# Substitutions in a nanobody designed against YwzG

The site on the bacterial DNA-binding protein YwzG poses a mixed chemical problem. Its strands and loops present small, aromatic and polar side chains among arginines and glutamates, so a binder must cover nonpolar surface while accommodating charges of both signs. All structures and outcomes here come from structure prediction, and none has been tested experimentally.

Target: MPKPKNDVLQGTLTLLVLRALEAAGPLHGYAITSHIQRVSADLLRVEEGSLYPALHRMEDEGWLRSAWGTTEKNRQARFYSLTAEGRRQLGVERESWARLTKGVGRALRYT

Starting nanobody: EVQLVESGGGTVQPGGSLRLSCEVSGTGFSVKIMGWDRQAPGKQRELVATISSDGRIRYADSVKGRFAISRDKDKNTVYLEMNNLKPEDTAVYYCDVFAIYYGTDRATTSWGQGTQVTVSS

Predicted starting complex, target first:
């Protein structure tokens, strides 16, 4: 069985975040990483050092919106939600991933 | 539970005006962002305008200068004033709310049933 790195590949983090928020609704940052790890059966791990810069960029693009809230542990956290543009971008990211995986698959067959 | 009621849609001629309203009801949550999306037949849903609890406002480029969003803080009600309406503004308009529940990790995005806006000559 292939054992890929636990770390999220460059270029897939946007897709994974958008999908997590589509599937689970609004989440704070730790809940996003926990969701990705859980649904991937721990094959993927998202470092906080990669996550928060990505969330910032995605909000600047208008794909996410966010607000401060208090978690059940009585801590301040930033909750993130998809916008209509974010839902559209998820479609774009899915198509890009499908093309990438098809291309890689073909390249691996010919080597 | 977050509940939403949109109103104010209708049919107008090009250049006309409409005012949409959305009242948010329910308890146990803080409304953080309110706004309007729209979806025209055969098109993807798009952002029209948002207003956050700290007063920050955003508009889609296609409506800047013609639409104005505002919020009545006391009633948890958001308004969309639509002026100089064009046929391309024809769509179902959805009120959309991002809310965070007190004392939990729970947050939600909710939409209303939508209100039809038709701009026809």
């Amino acid at each position: 069985m292939p054992k890929p790195k636990n770390d999220v590949l460059q270029g897939t983090l946007t897709l994974l975040v958008l999908r997590a928020l589509e599937a689970a609704g609004p989440l704070h940052g730790y809940a996003i990483t926990s969701h990705i790890q859980r649904v991937s059966a721990d094959l993927l791990r998202v470092e906080e050092g990669s996550l928060y810069p990505a969330l910032h960029r995605m909000e600047d693009e208008g794909w996410l919106r966010s607000a401060w809230g208090t978690t059940e542990k009585n801590r301040q956290a930033r909750f993130y939600s998809l916008t209509a543009e974010g839902r559209r971008q998820l479609g774009v990211e899915r198509e890009s991933w499908a093309r990438l995986t098809k291309g890689v698959g073909r390249a691996l067959r010919y080597t | 539970e977050v509940q939403l009621v949109e109103s104010g849609g209708g049919t107008v001629q090009p250049g006309g005006s409409l005012r949409l309203s959305c009242e948010v009801s329910g308890t146990g949550f803080s409304v953080k962002i309110m706004g309007w999306d729209r979806q025209a037949p055969g098109k993807q849903r798009e952002l029209v305008a948002t207003i956050s609890s700290d007063g920050r406002i955003r508009y889609a480029d296609s409506v800047k200068g013609r639409f104005a969003i505002s919020r009545d803080k006391d009633k948890n009600t958001v308004y969309l004033e639509m002026n100089n309406l064009k046929p391309e503004d024809t769509a179902v308009y959805y009120c959309d709310v991002f809310a965070i529940y007190y004392g939990t990790d729970r947050a939600t995005t909710s939409w209303g049933q939508g209100t039809q806006v038709t701009v026809s000559s």

Residues are numbered sequentially along each chain, without an antibody numbering scheme. Each design makes one substitution in the baseline, the best nanobody up to that point.

## D96→N

The nanobody's D96, in CDR3, forms a salt bridge with target R65. With asparagine, the modelled interface deteriorates sharply and no reliable binding mode emerges. The amide keeps aspartate's shape without its charge, suggesting that this baseline needs a counter-charge for R65.

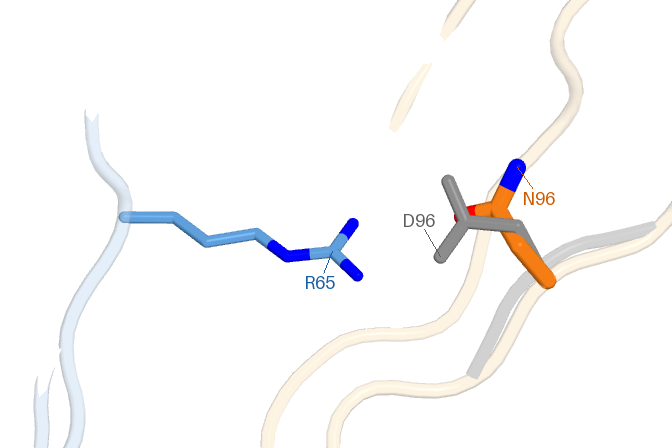
D96→N overlaid on the baseline pose near R65, with the old side chain gray, the new one orange and the target's residues blue. Dashes in these pictures mark polar contacts in a single prediction; the discussion ignores those that don't recur across predictions.

## D105→V

D105 in CDR3 contacts target H28 and T71 and hydrogen-bonds to the backbone of E72, close to that residue's negative charge. Valine scores far below the baseline, leaving the nanobody's placement uncertain. Losing a polar anchor probably outweighs any relief from repulsion.

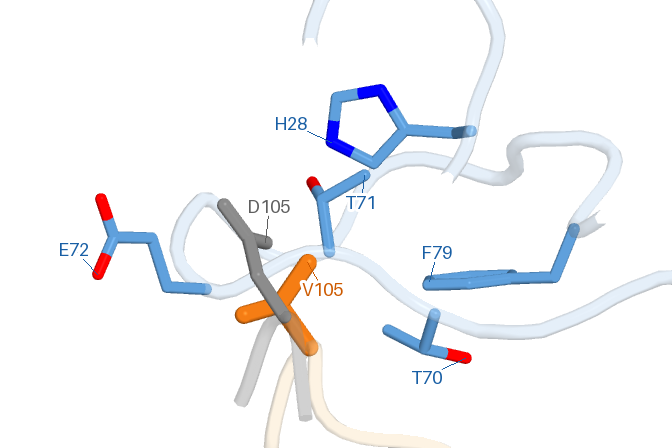
D105→V with target H28, T70, T71, E72 and F79.

## Y101→V

Y101 in CDR3 only grazes target T70. Valine is expected to reduce affinity greatly, and the complex cannot be modelled with confidence. So slight a contact does not explain the loss; the tyrosine may support the loop's shape.

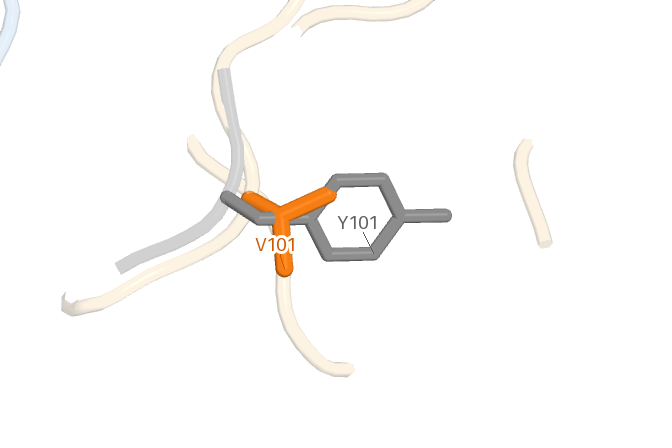
Close-up of Y101→V, with no target residue near enough to draw.

## F98→L

The ring of CDR3 residue F98 lies against target P26, R65, S66, A67, F79 and S81. The modelled interface deteriorates severely with leucine, and no dependable arrangement is found. This baseline may rely on the flat ring's broad coverage.

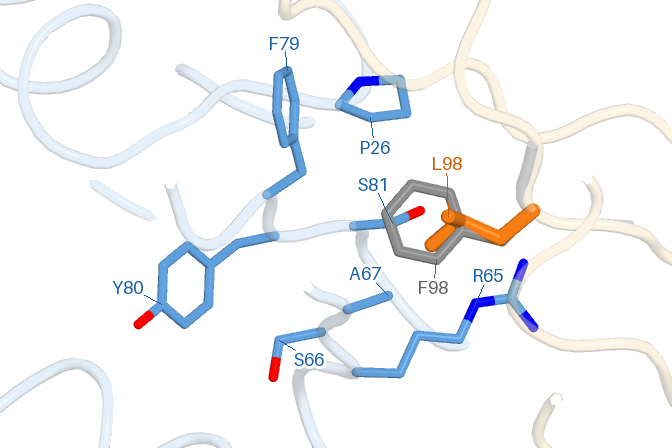
F98→L overlaid on the baseline pose, with target P26, R65–A67 and F79–S81.

## F98→Y

Tyrosine adds a hydroxyl to the same ring, which spans the target's strands around A67 and F79. The design falls far below the baseline and has no well-defined docking geometry. The hydroxyl may lack room or a hydrogen-bonding partner.

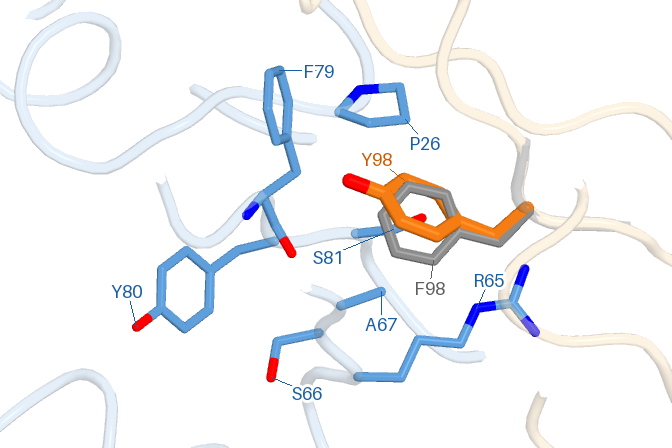
F98→Y overlaid on the baseline pose, with target P26, R65–A67 and F79–S81.

## G103→P

G103 in CDR3 makes marginal contact with target E72. A large reduction in affinity is expected from proline, for which the binding mode is unresolved. Its ring may forbid a backbone conformation that glycine allows.

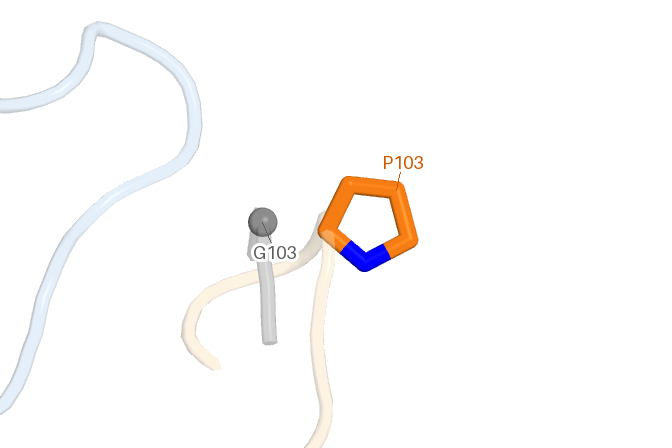
Close-up of G103→P, with no target residue in range.

## D105→E

Glutamate lengthens the nanobody side chain that touches target H28 and T71 and bonds to the E72 backbone. The design scores below the baseline. E105 contacts all three residues and hydrogen-bonds to H28, but the backbone bond is gone, suggesting that aspartate's shorter reach fits better.

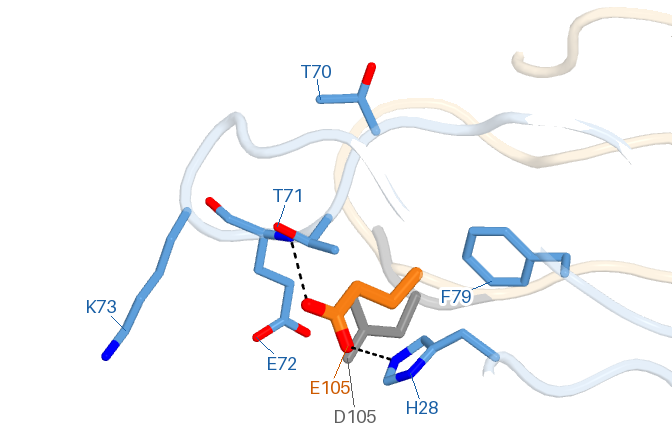
D105→E with target H28, T70–K73 and F79.

## I100→F

I100 in CDR3 rests against target A67, G69 and F79. With phenylalanine, the modelled interface deteriorates greatly and the nanobody has no trustworthy position. The ring may be too bulky for a spot so close to the target's backbone.

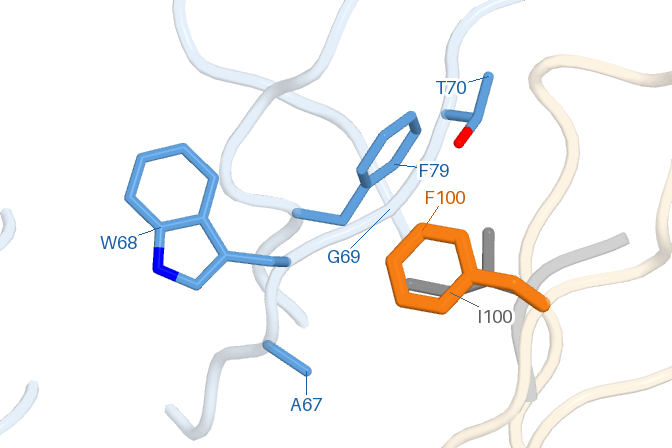
I100→F with target A67–T70 and F79.

## K32→M

K32 in CDR1 lies against target A67 and hydrogen-bonds to the backbone of W68. Methionine is expected to reduce affinity substantially, and no convincing complex results. It offers a similar nonpolar stem without the amino group, which points to a role for lysine's polar tip.

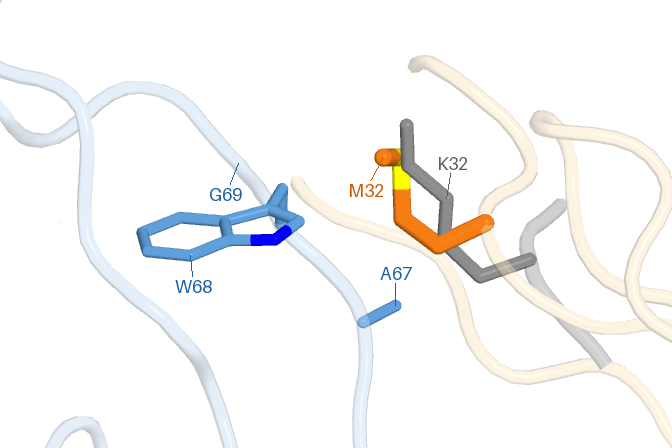
K32→M with target A67, W68 and G69.

## I100→D

Aspartate replaces the nanobody isoleucine that covers target A67, G69 and F79. This design scores far below the baseline, with its orientation undetermined. A carboxylate on this nonpolar patch would probably shed water without gaining a partner.

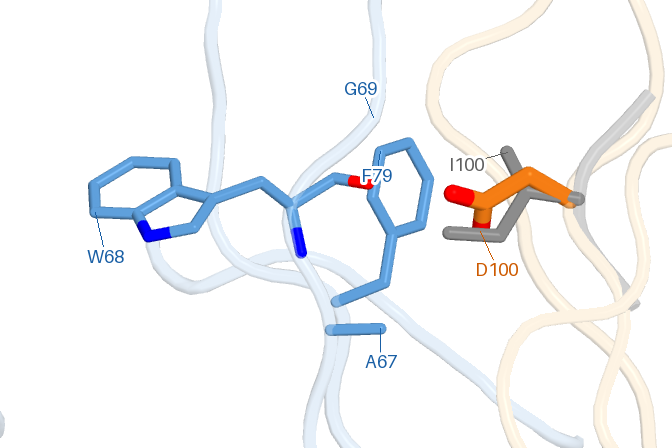
I100→D overlaid on the baseline pose, with target A67–G69 and F79.

## G103→T

Threonine adds a branched side chain where the nanobody's glycine just brushes target E72. The modelled interface deteriorates markedly, and the docking is unreliable. Together with the proline result, this suggests that the loop needs glycine's conformational freedom.

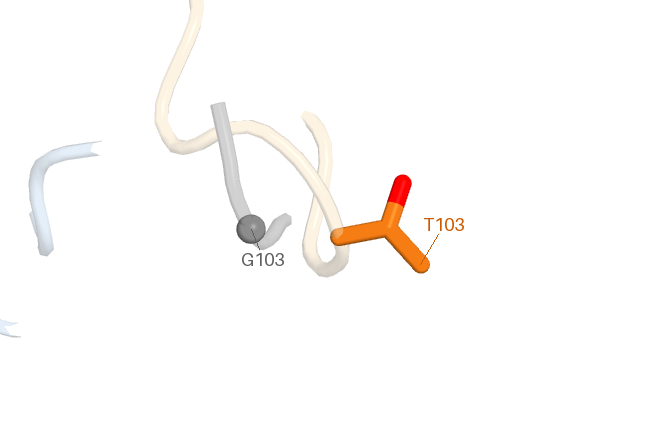
G103→T overlaid on the baseline pose, with no target residue in range.

## V97→I

V97 in CDR3 has minimal contact with target R65. Isoleucine scores below the baseline and yields no secure placement. The contacts offer no explanation, although the added carbon could disturb the nanobody's own packing.

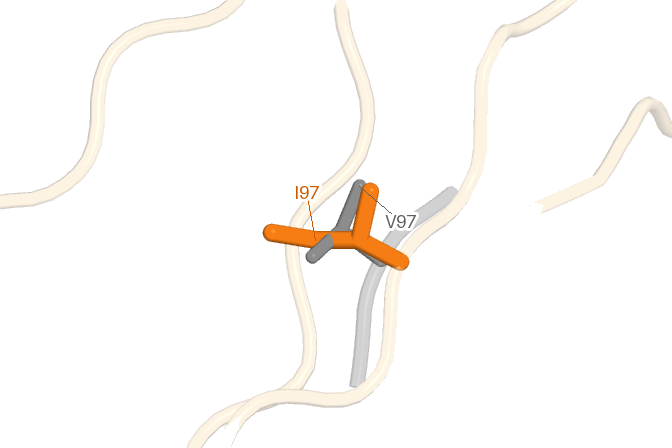
Close-up of V97→I, with no target residue near enough to draw.

## T50→E

T50 in CDR2 makes no persistent contact with the target. With glutamate, the modelled interface improves, and this design becomes the baseline. E50 forms a salt bridge with target R65, while the nanobody's D105 gains a hydrogen bond to H28. Giving the arginine a second acidic partner is the likeliest source of the benefit.

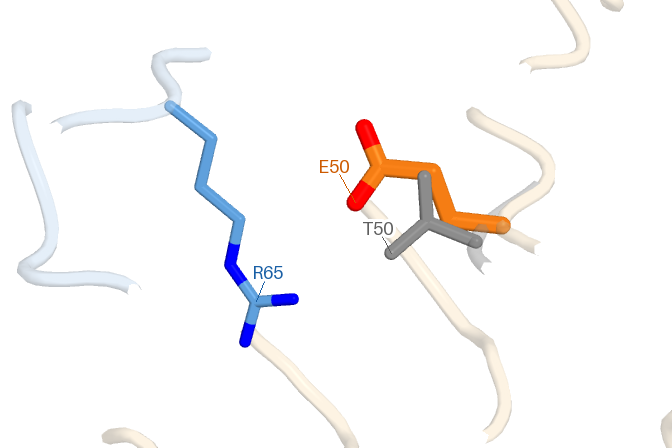
T50→E with target R65.

## T109→Q

T109 in CDR3 hydrogen-bonds to target S81. Glutamine is expected to enhance affinity and is carried forward alongside E50. Q109 keeps the S81 bond, adds one to R65 and touches P26. Its longer side chain, ending in an amide that both donates and accepts hydrogen bonds, apparently bridges the two strands.

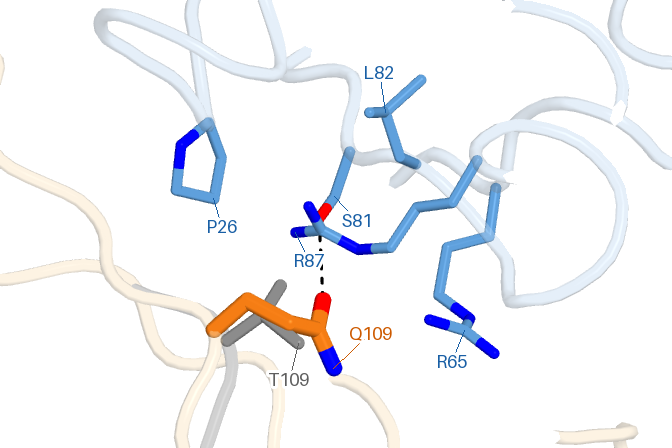
T109→Q with target P26, R65, S81, L82 and R87.

## R58→K

R58 in CDR2 places a positive charge near target R65. Lysine scores about level with the baseline and is not adopted. K58 has no lasting target contact, and the nanobody's Q109 loses its bond to R65. Reduced repulsion and the lost bond may offset each other.

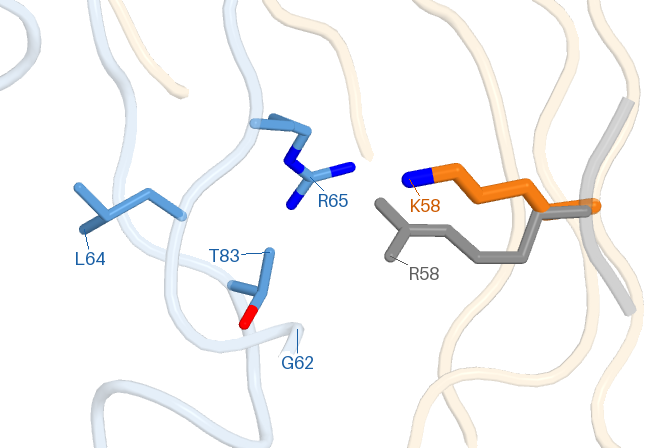
R58→K with target G62, L64, R65 and T83.

## D96→L

The nanobody's D96 still forms its salt bridge with target R65, now shared with E50. Leucine scores above the baseline and is retained. L96 lies against R65. Elsewhere, the backbone of nanobody L47 hydrogen-bonds to target E85, and nanobody R58 bonds to the backbone of target E59, although nanobody E46 comes near the like-charged E85.

With E50 supplying the counter-charge, position 96 seems free to make nonpolar contact with the arginine. Asparagine was tried without E50, so the two results differ in background as well as side chain.

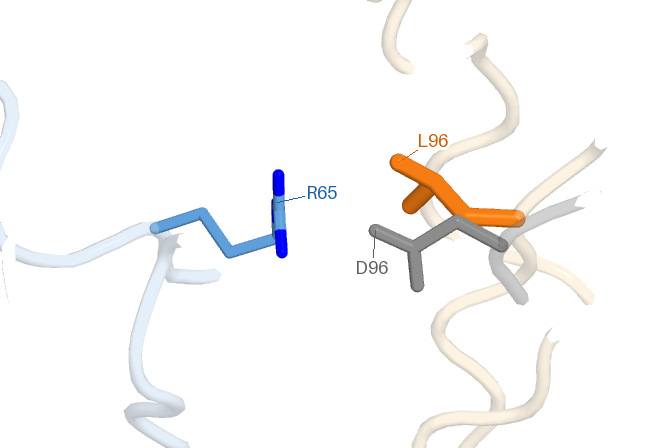
D96→L with target R65.

## F98→V

In the current baseline, the nanobody's F98 still covers target P26, R65–A67, F79 and S81. Valine leaves predicted affinity essentially unchanged, and phenylalanine stays. V98 only skims P26, R65 and S81. Nanobody I33 gains contact with target S66 and A67, and E50 lies more closely against R65, while the L47–E85 bond, the I100–A67 contact and the E46–E85 proximity disappear.

This repacking may compensate for the missing ring. Leucine and tyrosine were tried in the starting nanobody, which may have depended more on F98.

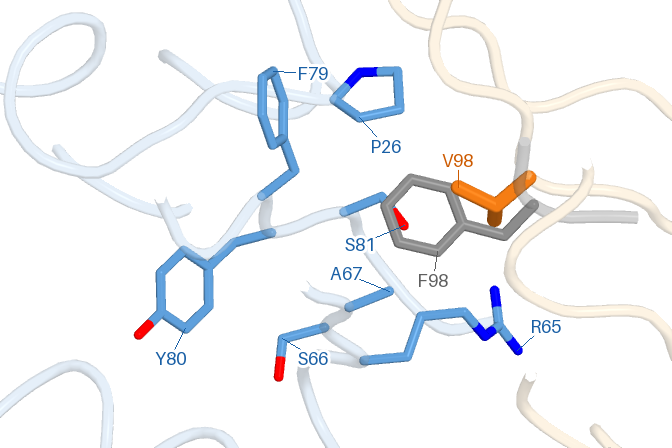
F98→V with target P26, R65–A67 and F79–S81.

## Q109→A

The nanobody's Q109 now lies against target R65 and hydrogen-bonds to R65, S81 and the L82 backbone. The modelled interface deteriorates sharply with alanine, which is not kept. A109 scarcely reaches P26 and S81. Nanobody R58 also loses its bonds to the backbone of target E59 and L64, and E46 no longer sits near target E85. The polar side chain at 109 probably steadies the wider interface.

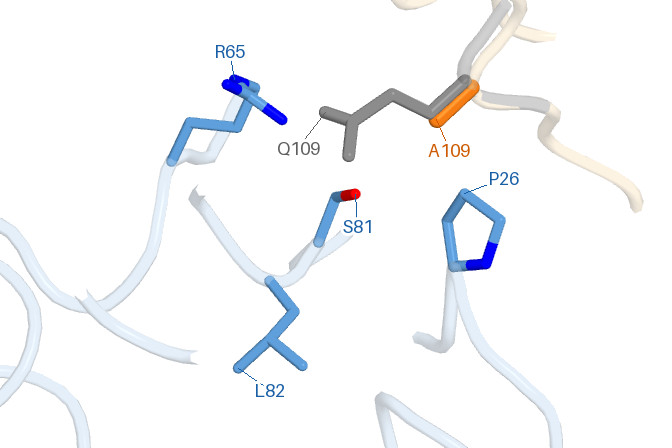
Q109→A with target P26, R65, S81 and L82.

## The resulting nanobody

The best design carries T50→E/D96→L/T109→Q. It scores far above the starting nanobody, and its interface is predicted with confidence.

Final sequence: EVQLVESGGGTVQPGGSLRLSCEVSGTGFSVKIMGWDRQAPGKQRELVAEISSDGRIRYADSVKGRFAISRDKDKNTVYLEMNNLKPEDTAVYYCLVFAIYYGTDRATQSWGQGTQVTVSS

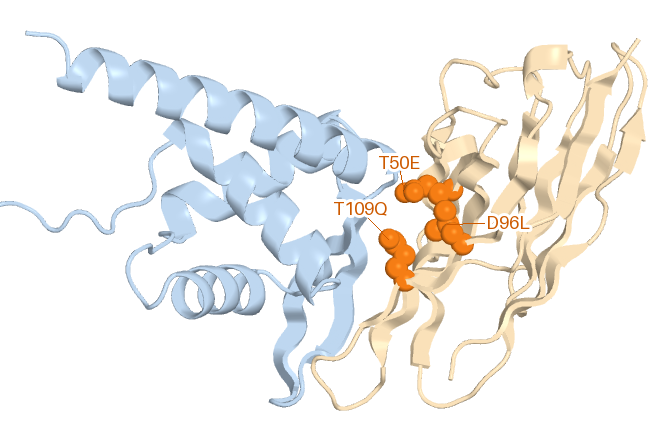
The whole complex, with the target pale blue, the nanobody pale orange and the side chains that differ from the start as orange spheres.

## What the predictions favor on YwzG

The predictions favor surrounding target R65 with complementary groups: an acid at nanobody position 50, a leucine at 96 and a long hydrogen-bonding side chain at 109 that also reaches S81 and the L82 backbone. Leaving R65 without an acidic partner, or trimming 109 to alanine, is strongly disfavored.

The patch around target A67 and F79 suits nonpolar side chains. Isoleucine at nanobody position 100 is preferred to an aromatic ring or an acid. Phenylalanine is the safest choice at 98, although valine is tolerated once the three substitutions are present.

At the margins, the predictions favor nanobody K32 for the target's W68 backbone and the short D105 for H28 and the E72 backbone, over nonpolar replacements at either position. Changes to nanobody V97, Y101 and G103 are best avoided: despite their slight target contact, every substitution tried there is expected to reduce affinity.